Substitutions in a nanobody against an amidotransferase-domain protein

A lysine with a free positive charge stands out on this target, a feature that invites acidic partners from a binder. The target is an Asn/Gln amidotransferase domain-containing protein from Mesangiospermae, possibly one domain of a longer chain. The binder is a nanobody of 119 residues, numbered sequentially along the chain.

Target sequence: MIVDPVEIEKWVEKVLSENPKQLEQYRGGKTKLQGYFAGQVMKLSKGKANPGLLNKILLEKLNAKS
Starting nanobody: EVQLVESGGGVVQPGGSLRLSCAASGSVFGVIMMAWYRQAPGKQRELVALIFSDGDTDSADSVKGRFTISRVNAKDTVYLQMNSLRPEDTALYYCYMLLFYNLEILAYWGQGTLVTVSS

The predicted pose of the binder on its target:
């Protein structure tokens, strides 16, 4: 498993940039889309991203505009 | 709470086949990924194959063309079909499930099922 925060951060940023409609829906209240983004990052990482670290970084990026 | 129970391990001759099953019990929601890992004596645990909630799969190069992961969508069950088995496939095989539930990502491991490939 990959535990490097920098690499996971790059994957998260890529997923969010490639899914602007879902990101808009998340910020409009569809918080269950967090699981969708997590799944996309896991697919991009070929299952190597550490799940706990992934979720932490994902939440930080999803909530950055608050 | 989710519990994963593997079955289908055993002793088989080289060139043989086995089918592993992993059944999830409990309230299973938001499956992100299911996978099989294995660990041989003296080695680190390694990913064998994975399947995502949309059905996409991937597998380790060492088993490509020989092992197939599959899932029955109506069940919380994942399978590993192992063909053309070799002595180096001998290992304890673990089921793994990754869920998104209650805004958390939760990882579950099975206890493992032993596969021994020897004459």
């Amino acid at each position: 498993m990959i535990v490097d925060p920098v690499e996971i951060e790059k994957w998260v940023e890529k997923v969010l940039s490639e899914n602007p409609k879902q990101l808009e829906q998340y910020r409009g209240g569809k918080t269950k889309l967090q699981g969708y983004f997590a799944g996309q990052v896991m697919k991009l990482s070929k299952g190597k991203a550490n799940p706990g670290l992934l979720n932490k970084i994902l939440l930080e990026k999803l909530n950055a505009k608050s | 709470e989710v519990q994963l129970v593997e079955s289908g391990g055993g002793v088989v001759q080289p060139g043989g086949s086995l089918r592993l099953s992993c059944a999830a019990s409990g309230s299973v929601f938001g499956v992100i990924m299911m996978a099989w890992y294995r660990q041989a004596p003296g080695k680190q645990r390694e990913l064998v194959a994975l399947i995502f909630s949309d059905g996409d799969t991937d597998s380790a190069d060492s088993v490509k063309g020989r092992f197939t992961i599959s899932r029955v969508n109506a069940k919380d069950t994942v399978y590993l079909q192992m063909n053309s088995l070799r002595p180096e496939d001998t290992a304890l095989y673990y089921c793994y499930m990754l869920l998104f539930y209650n805004l958390e990502i939760l990882a579950y491991w099975g206890q493992g099922t032993l596969v021994t490939v020897s004459s």

The lysine is target Lys43. In the starting model, binder Asp54 and Asp56, both in CDR2, form salt bridges with it. Around it, binder Ile32, Met33, Phe52 and Leu98 pack on target Met42. In CDR3, Phe100 lies against target Lys32, Gln34 and Gly35, Ile105 sits among target Ala38, Pro51, Leu54 and Asn55, and the backbone of Leu103 hydrogen-bonds to target Gln34 and Asn55. No experiment stands behind any of this: the structures are modelled, and each stated effect on binding comes from a computed interface score. The starting design is the first incumbent, and each round is judged against the incumbent of the moment.

How would you describe the impact of tyrosine 101 to arginine, in CDR3, on binding?
Prediction: negligible, most likely; the incumbent stays. Neither the old tyrosine nor the new arginine holds a steady contact with the target. A side chain that touches nothing, even one gaining a charge, probably has little to change here.

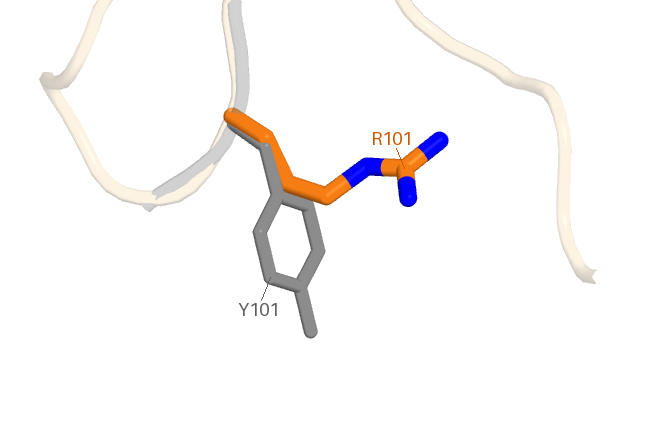
Tyrosine 101 to arginine, with the old side chain gray and the new one orange; no target residue, which would be blue, is close enough to be drawn. The close-ups each come from a single predicted structure, whose polar contacts are dashed; the description keeps to bonds found in a majority of the models.

Would phenylalanine 100 to leucine, in CDR3, be something to regret ordering, binding-wise?
Prediction: not really; binding is about unchanged, and the incumbent stays. Leu100 keeps target Gln34 but loses Lys32 and Gly35, as a smaller side chain might. Elsewhere, Asp54 loses its salt bridge with target Lys43, while binder Tyr37 gains packing on target Gly47 and a hydrogen bond to its backbone. These gains and losses may roughly cancel.

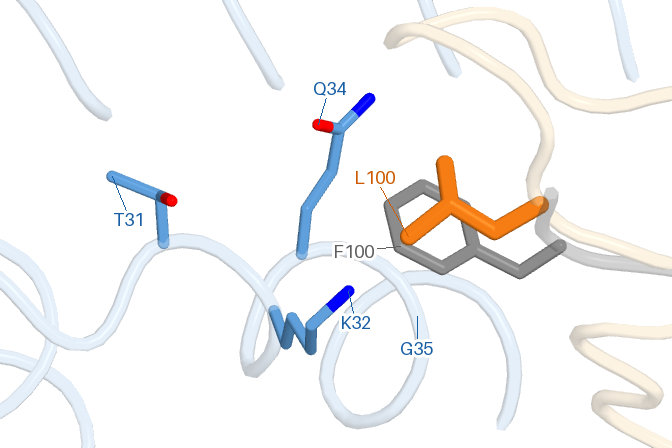
Phenylalanine 100 to leucine, near target Thr31, Lys32, Gln34 and Gly35.

Evaluate how methionine 33 to phenylalanine, in CDR1, together with leucine 103 to glycine, in CDR3, affects this binder compared with the incumbent.
Prediction: the pair probably matches the incumbent, which stays. Phe33 still packs on target Met42 and adds Gly47. Gly103 has no side chain to speak of, yet the hydrogen bonds to target Gln34 and Asn55 survive, because the binder's backbone makes them.

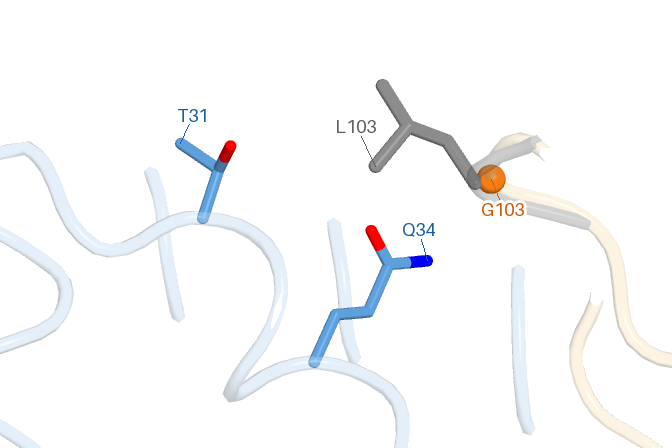
Leucine 103 to glycine, near target Thr31 and Gln34.

Is binding better after aspartate 56 to lysine, in CDR2, or not?
Prediction: not; it is worse, and the incumbent stays. Asp56 packs on target Lys43 and forms a salt bridge with it; Lys56 has no steady contact. The likely reason is charge: a lysine cannot pair with a lysine, and the two would tend to repel.

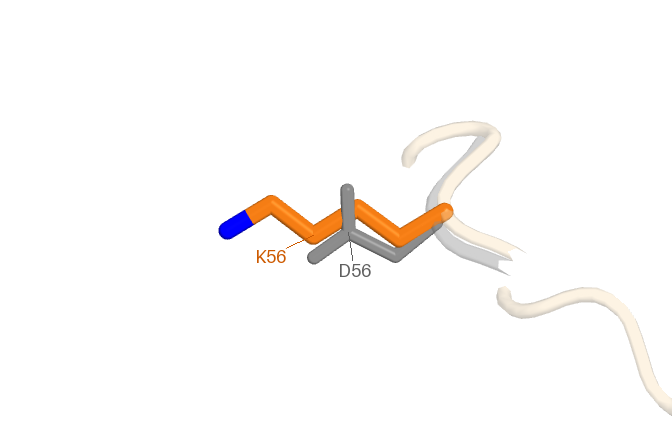
Aspartate 56 to lysine, with the old binder laid onto the new pose; no target residue is close enough to be drawn.

Is tyrosine 96 to leucine, at the start of CDR3, an upgrade?
Prediction: no, more of a sidegrade; the incumbent stays. Tyr96 only grazes target Met1 and Pro51, and Leu96 makes no steady contact, so there was probably little to lose. The backbone of Leu103 drops its hydrogen bond to target Gln34, while binder Leu50 gains packing on target Lys46.

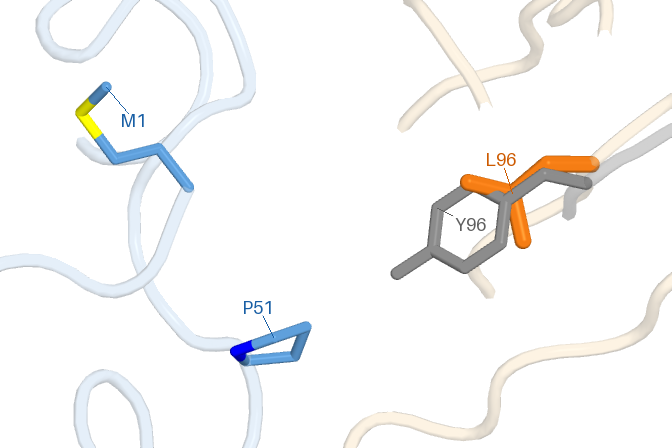
Tyrosine 96 to leucine, near target Met1 and Pro51.

Does isoleucine 105 to leucine, in CDR3, weaken or strengthen binding to the target?
Prediction: it strengthens it, and Leu105 is carried forward in a new incumbent. Both side chains pack on the same target residues: Ala38, Pro51, Leu54 and Asn55. Leucine is equally greasy but branched differently, so a better fit is possible, though the contacts themselves do not show why it gains.

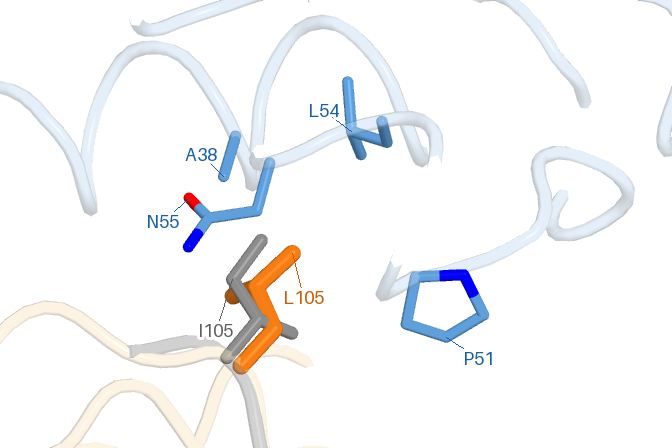
Isoleucine 105 to leucine, near target Ala38, Pro51, Leu54 and Asn55.

How would you describe the impact of glutamate 104 to asparagine, in CDR3, on binding?
Prediction: negligible, most likely; the incumbent stays. Either side chain makes only a marginal contact with target Asn55. The lost negative charge had no positive partner in the model, which fits the flat result.

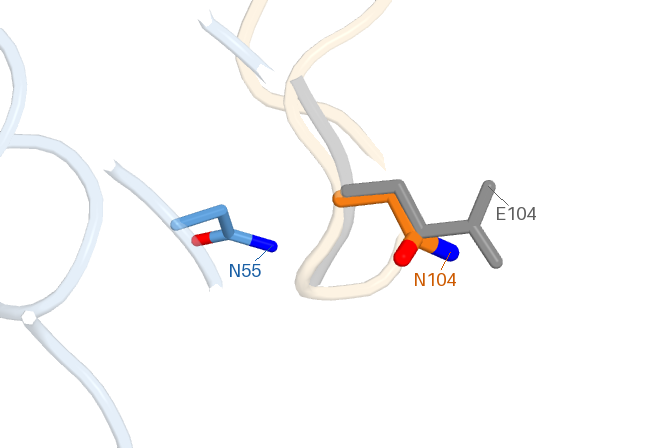
Glutamate 104 to asparagine, near target Asn55.

Would aspartate 58 to asparagine, in CDR2, combined with phenylalanine 100 to leucine, in CDR3, be something to regret ordering?
Prediction: probably; binding gets worse, and the incumbent stays. Position 58 has the same slight contact with target Lys46 before and after. Leu100 keeps target Gln34 but gives up Gly35, and binder Met33 loses Gly47. The smaller side chain at 100 may contribute, but this round cannot separate the two substitutions.

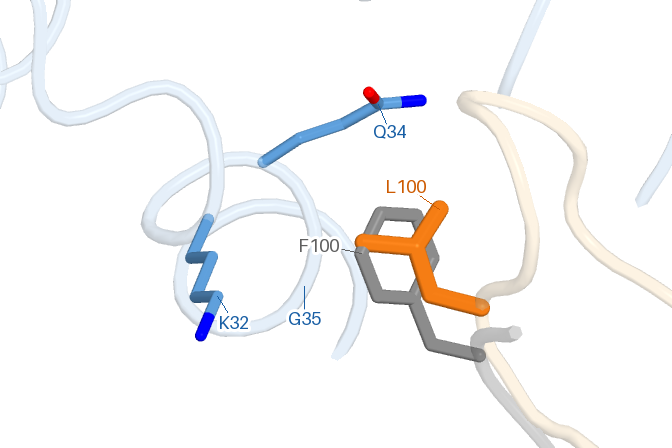
Phenylalanine 100 to leucine, near target Lys32, Gln34 and Gly35.

Evaluate how methionine 33 to phenylalanine, aspartate 58 to asparagine and glutamate 104 to asparagine together affect this binder compared with the incumbent.
Prediction: the trio probably outperforms the incumbent, and all three substitutions are carried forward. Phe33 packs on target Met42 and Gly47, just as Met33 did. Asn58 now packs properly on target Lys46, and Asn104 still only brushes Asn55. The firmer contact at 58 is a plausible source of the gain, but the credit belongs to the set.

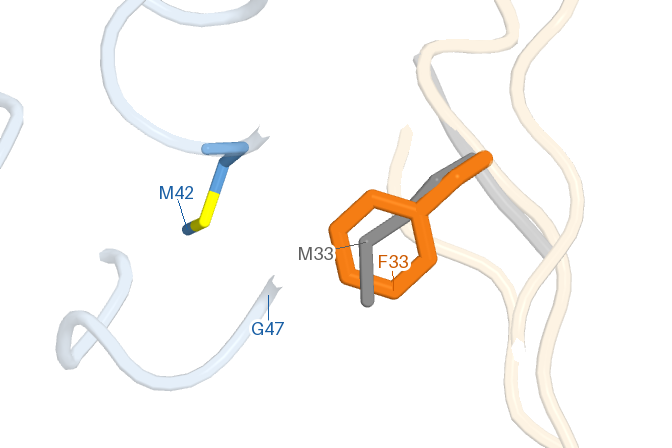
Methionine 33 to phenylalanine, near target Met42 and Gly47.

Is binding better after phenylalanine 52 to asparagine plus asparagine 58 to threonine, both in CDR2, or not?
Prediction: not; it is far worse, and the incumbent stays. Asn52 keeps target Lys43 but loses Met42, Thr58 loses Lys46, and the salt bridge from binder Asp54 to Lys43 disappears. Swapping an aromatic ring for a small polar group probably suits greasy Met42 badly, though the two substitutions are not separated.

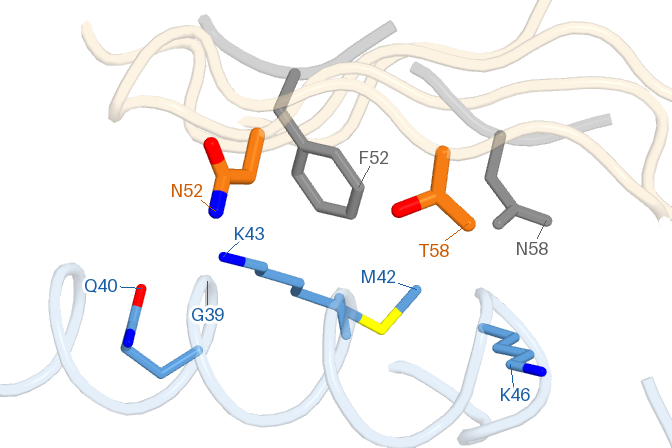
Phenylalanine 52 to asparagine and asparagine 58 to threonine, near target Gly39, Gln40, Met42, Lys43 and Lys46.

Is the combination of isoleucine 32 to tryptophan, in CDR1, phenylalanine 52 to tyrosine, in CDR2, and leucine 105 to asparagine, in CDR3, an upgrade?
Prediction: no, a steep downgrade; the incumbent stays. The model does not settle on a trustworthy placement, so the new contacts cannot be read. Before the change, Leu105 packs on target Ala38, Pro51, Leu54 and Asn55; a polar asparagine probably suits that mostly nonpolar patch poorly, but the blame cannot be divided.

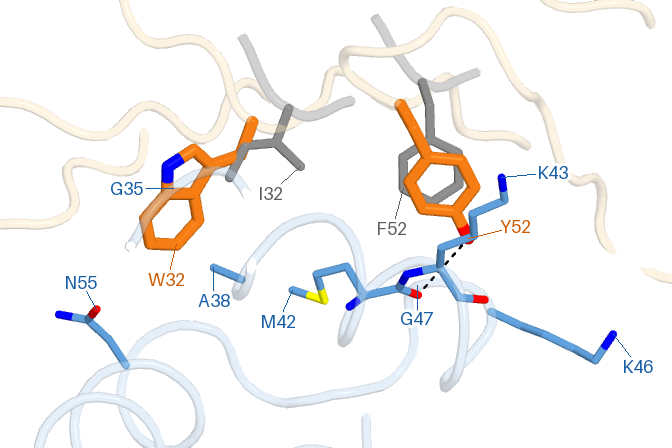
Isoleucine 32 to tryptophan and phenylalanine 52 to tyrosine, near target Gly35, Ala38, Met42, Lys43, Lys46, Gly47 and Asn55.

Does phenylalanine 100 to leucine, now tried alone on the current incumbent, weaken or strengthen binding to the target?
Prediction: it weakens it, and the incumbent stays. Leu100 holds target Gln34 but not Gly35, though binder Ile32 picks up Gly35 instead. The smaller side chain probably covers less of the target, and here nothing seems to make up for it.

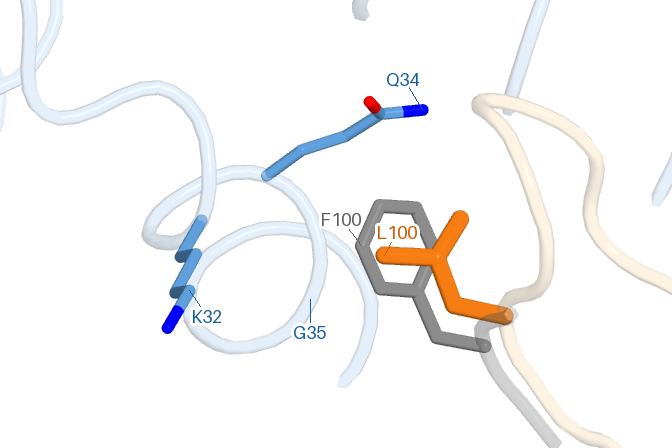
Phenylalanine 100 to leucine on the current incumbent, near target Lys32, Gln34 and Gly35.

How would you describe the impact of aspartate 54 to tyrosine, in CDR2, on binding?
Prediction: strongly negative, most likely; the incumbent stays. Asp54 gives up its salt bridge with target Lys43, and Tyr54 finds no steady contact to replace it. Binder Phe33, Asp56 and Asn58 also lose packing, on target Gly47, Lys43 and Lys46 respectively. An uncompensated loss of charge pairing is the likely reason.

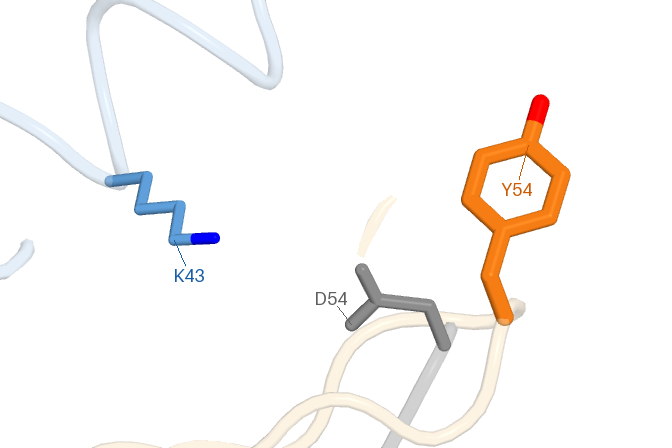
Aspartate 54 to tyrosine, near target Lys43.

Would aspartate 54 to tyrosine together with phenylalanine 100 to leucine be something to regret ordering, binding-wise?
Prediction: no, the pair improves binding, and both substitutions are carried forward. The salt bridge to target Lys43 is again gone, but Tyr54 now packs on target Tyr36 and hydrogen-bonds to Gln40. Leu100 keeps Gln34, and binder Tyr37 hydrogen-bonds to the backbone of Gly47. Each substitution alone is predicted to hurt this same incumbent, so the gain belongs to the pair; Tyr54's new contacts probably repay the lost charge pairing.

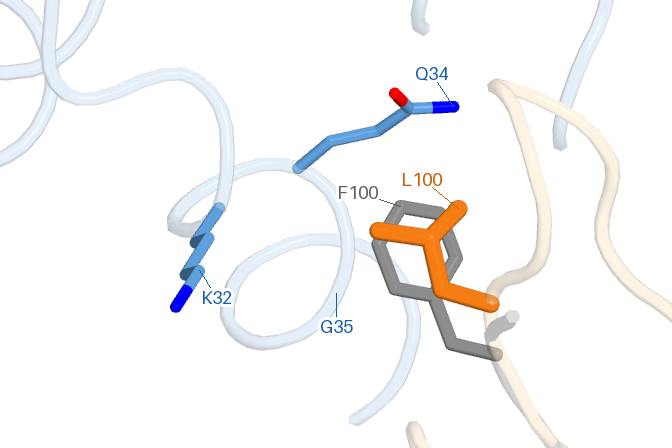
Phenylalanine 100 to leucine, made alongside aspartate 54 to tyrosine, near target Lys32, Gln34 and Gly35.

Evaluate how tyrosine 54 to methionine, in CDR2, with leucine 98 to isoleucine and leucine 103 to arginine, in CDR3, affects this binder compared with the incumbent.
Prediction: the trio probably underperforms the incumbent by a wide margin, and the incumbent stays. Met54 loses both target Tyr36 and Gln40; methionine cannot replace tyrosine's hydroxyl, a likely part of the cost. Ile98 keeps target Pro51 and adds Met42, and the backbone hydrogen bonds at 103 persist. The three effects are not separated.

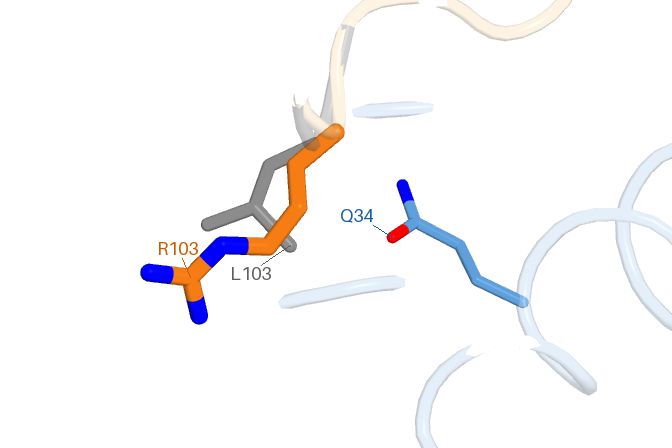
Leucine 103 to arginine, near target Gln34.

Is binding better after alanine 107 to proline, late in CDR3, or not?
Prediction: not better; about unchanged, and the incumbent stays. Ala107 barely reaches target Pro51, while Pro107 packs on it. The added nonpolar contact is probably too minor to matter, or is offset by something the contacts do not show.

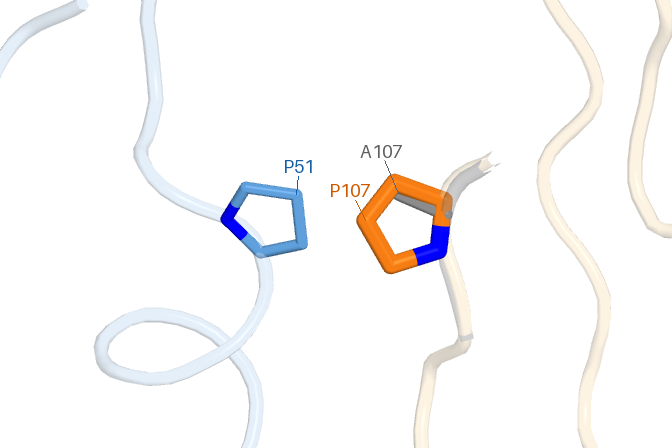
Alanine 107 to proline, near target Pro51.

The overall best is therefore the design carrying Phe33, Tyr54, Asn58, Leu100, Asn104 and Leu105, predicted to bind far better than the starting nanobody.

Final nanobody: EVQLVESGGGVVQPGGSLRLSCAASGSVFGVIFMAWYRQAPGKQRELVALIFSYGDTNSADSVKGRFTISRVNAKDTVYLQMNSLRPEDTALYYCYMLLLYNLNLLAYWGQGTLVTVSS

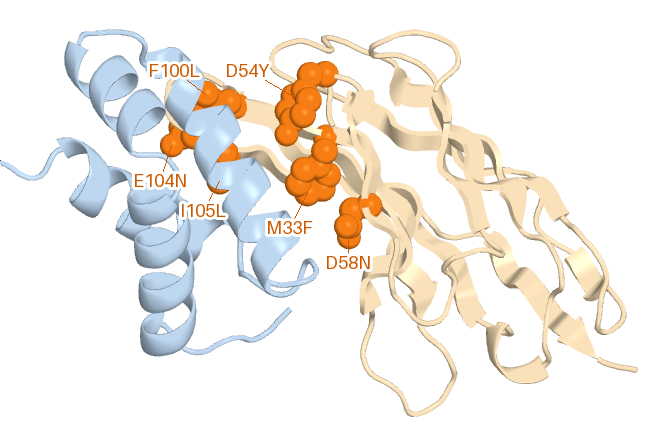
The whole final complex, with the target pale blue, the binder pale orange, and the side chains that differ from the start shown as orange spheres.

What does this target want from a binder? The predictions favor a greasy side chain at binder position 105, set among target Ala38, Pro51, Leu54 and Asn55. Leucine is the best supported choice, having gained on its own over isoleucine; asparagine appears only in a group that fails badly. At 33, phenylalanine suits target Met42 and Gly39, though its benefit was never isolated. At 52, an aromatic phenylalanine is the safer choice: asparagine and tyrosine both appear in far weaker designs, but always with other changes.

Positions 54 and 100 should be chosen together. Aspartate 54 with phenylalanine 100 works through the charge of target Lys43; tyrosine 54 with leucine 100 works through target Tyr36 and Gln40, and is predicted to be better. Mixing the two sets is predicted to cost binding in the later designs. At 56, keep the aspartate and avoid a lysine facing Lys43. At 58, asparagine can pack on the target's lysines, while threonine lost that contact in a failing pair.

At 103, the backbone does the hydrogen bonding to target Gln34 and Asn55, so the loop's path seems to matter more than the side chain; glycine was tolerated, while arginine was tested only in a failing group. Positions 96, 101, 104 and 107 offer little leverage in the changes tried. The broad lesson is to fill the nonpolar patches with greasy side chains, and to give up a charge pair with Lys43 only when new contacts replace it.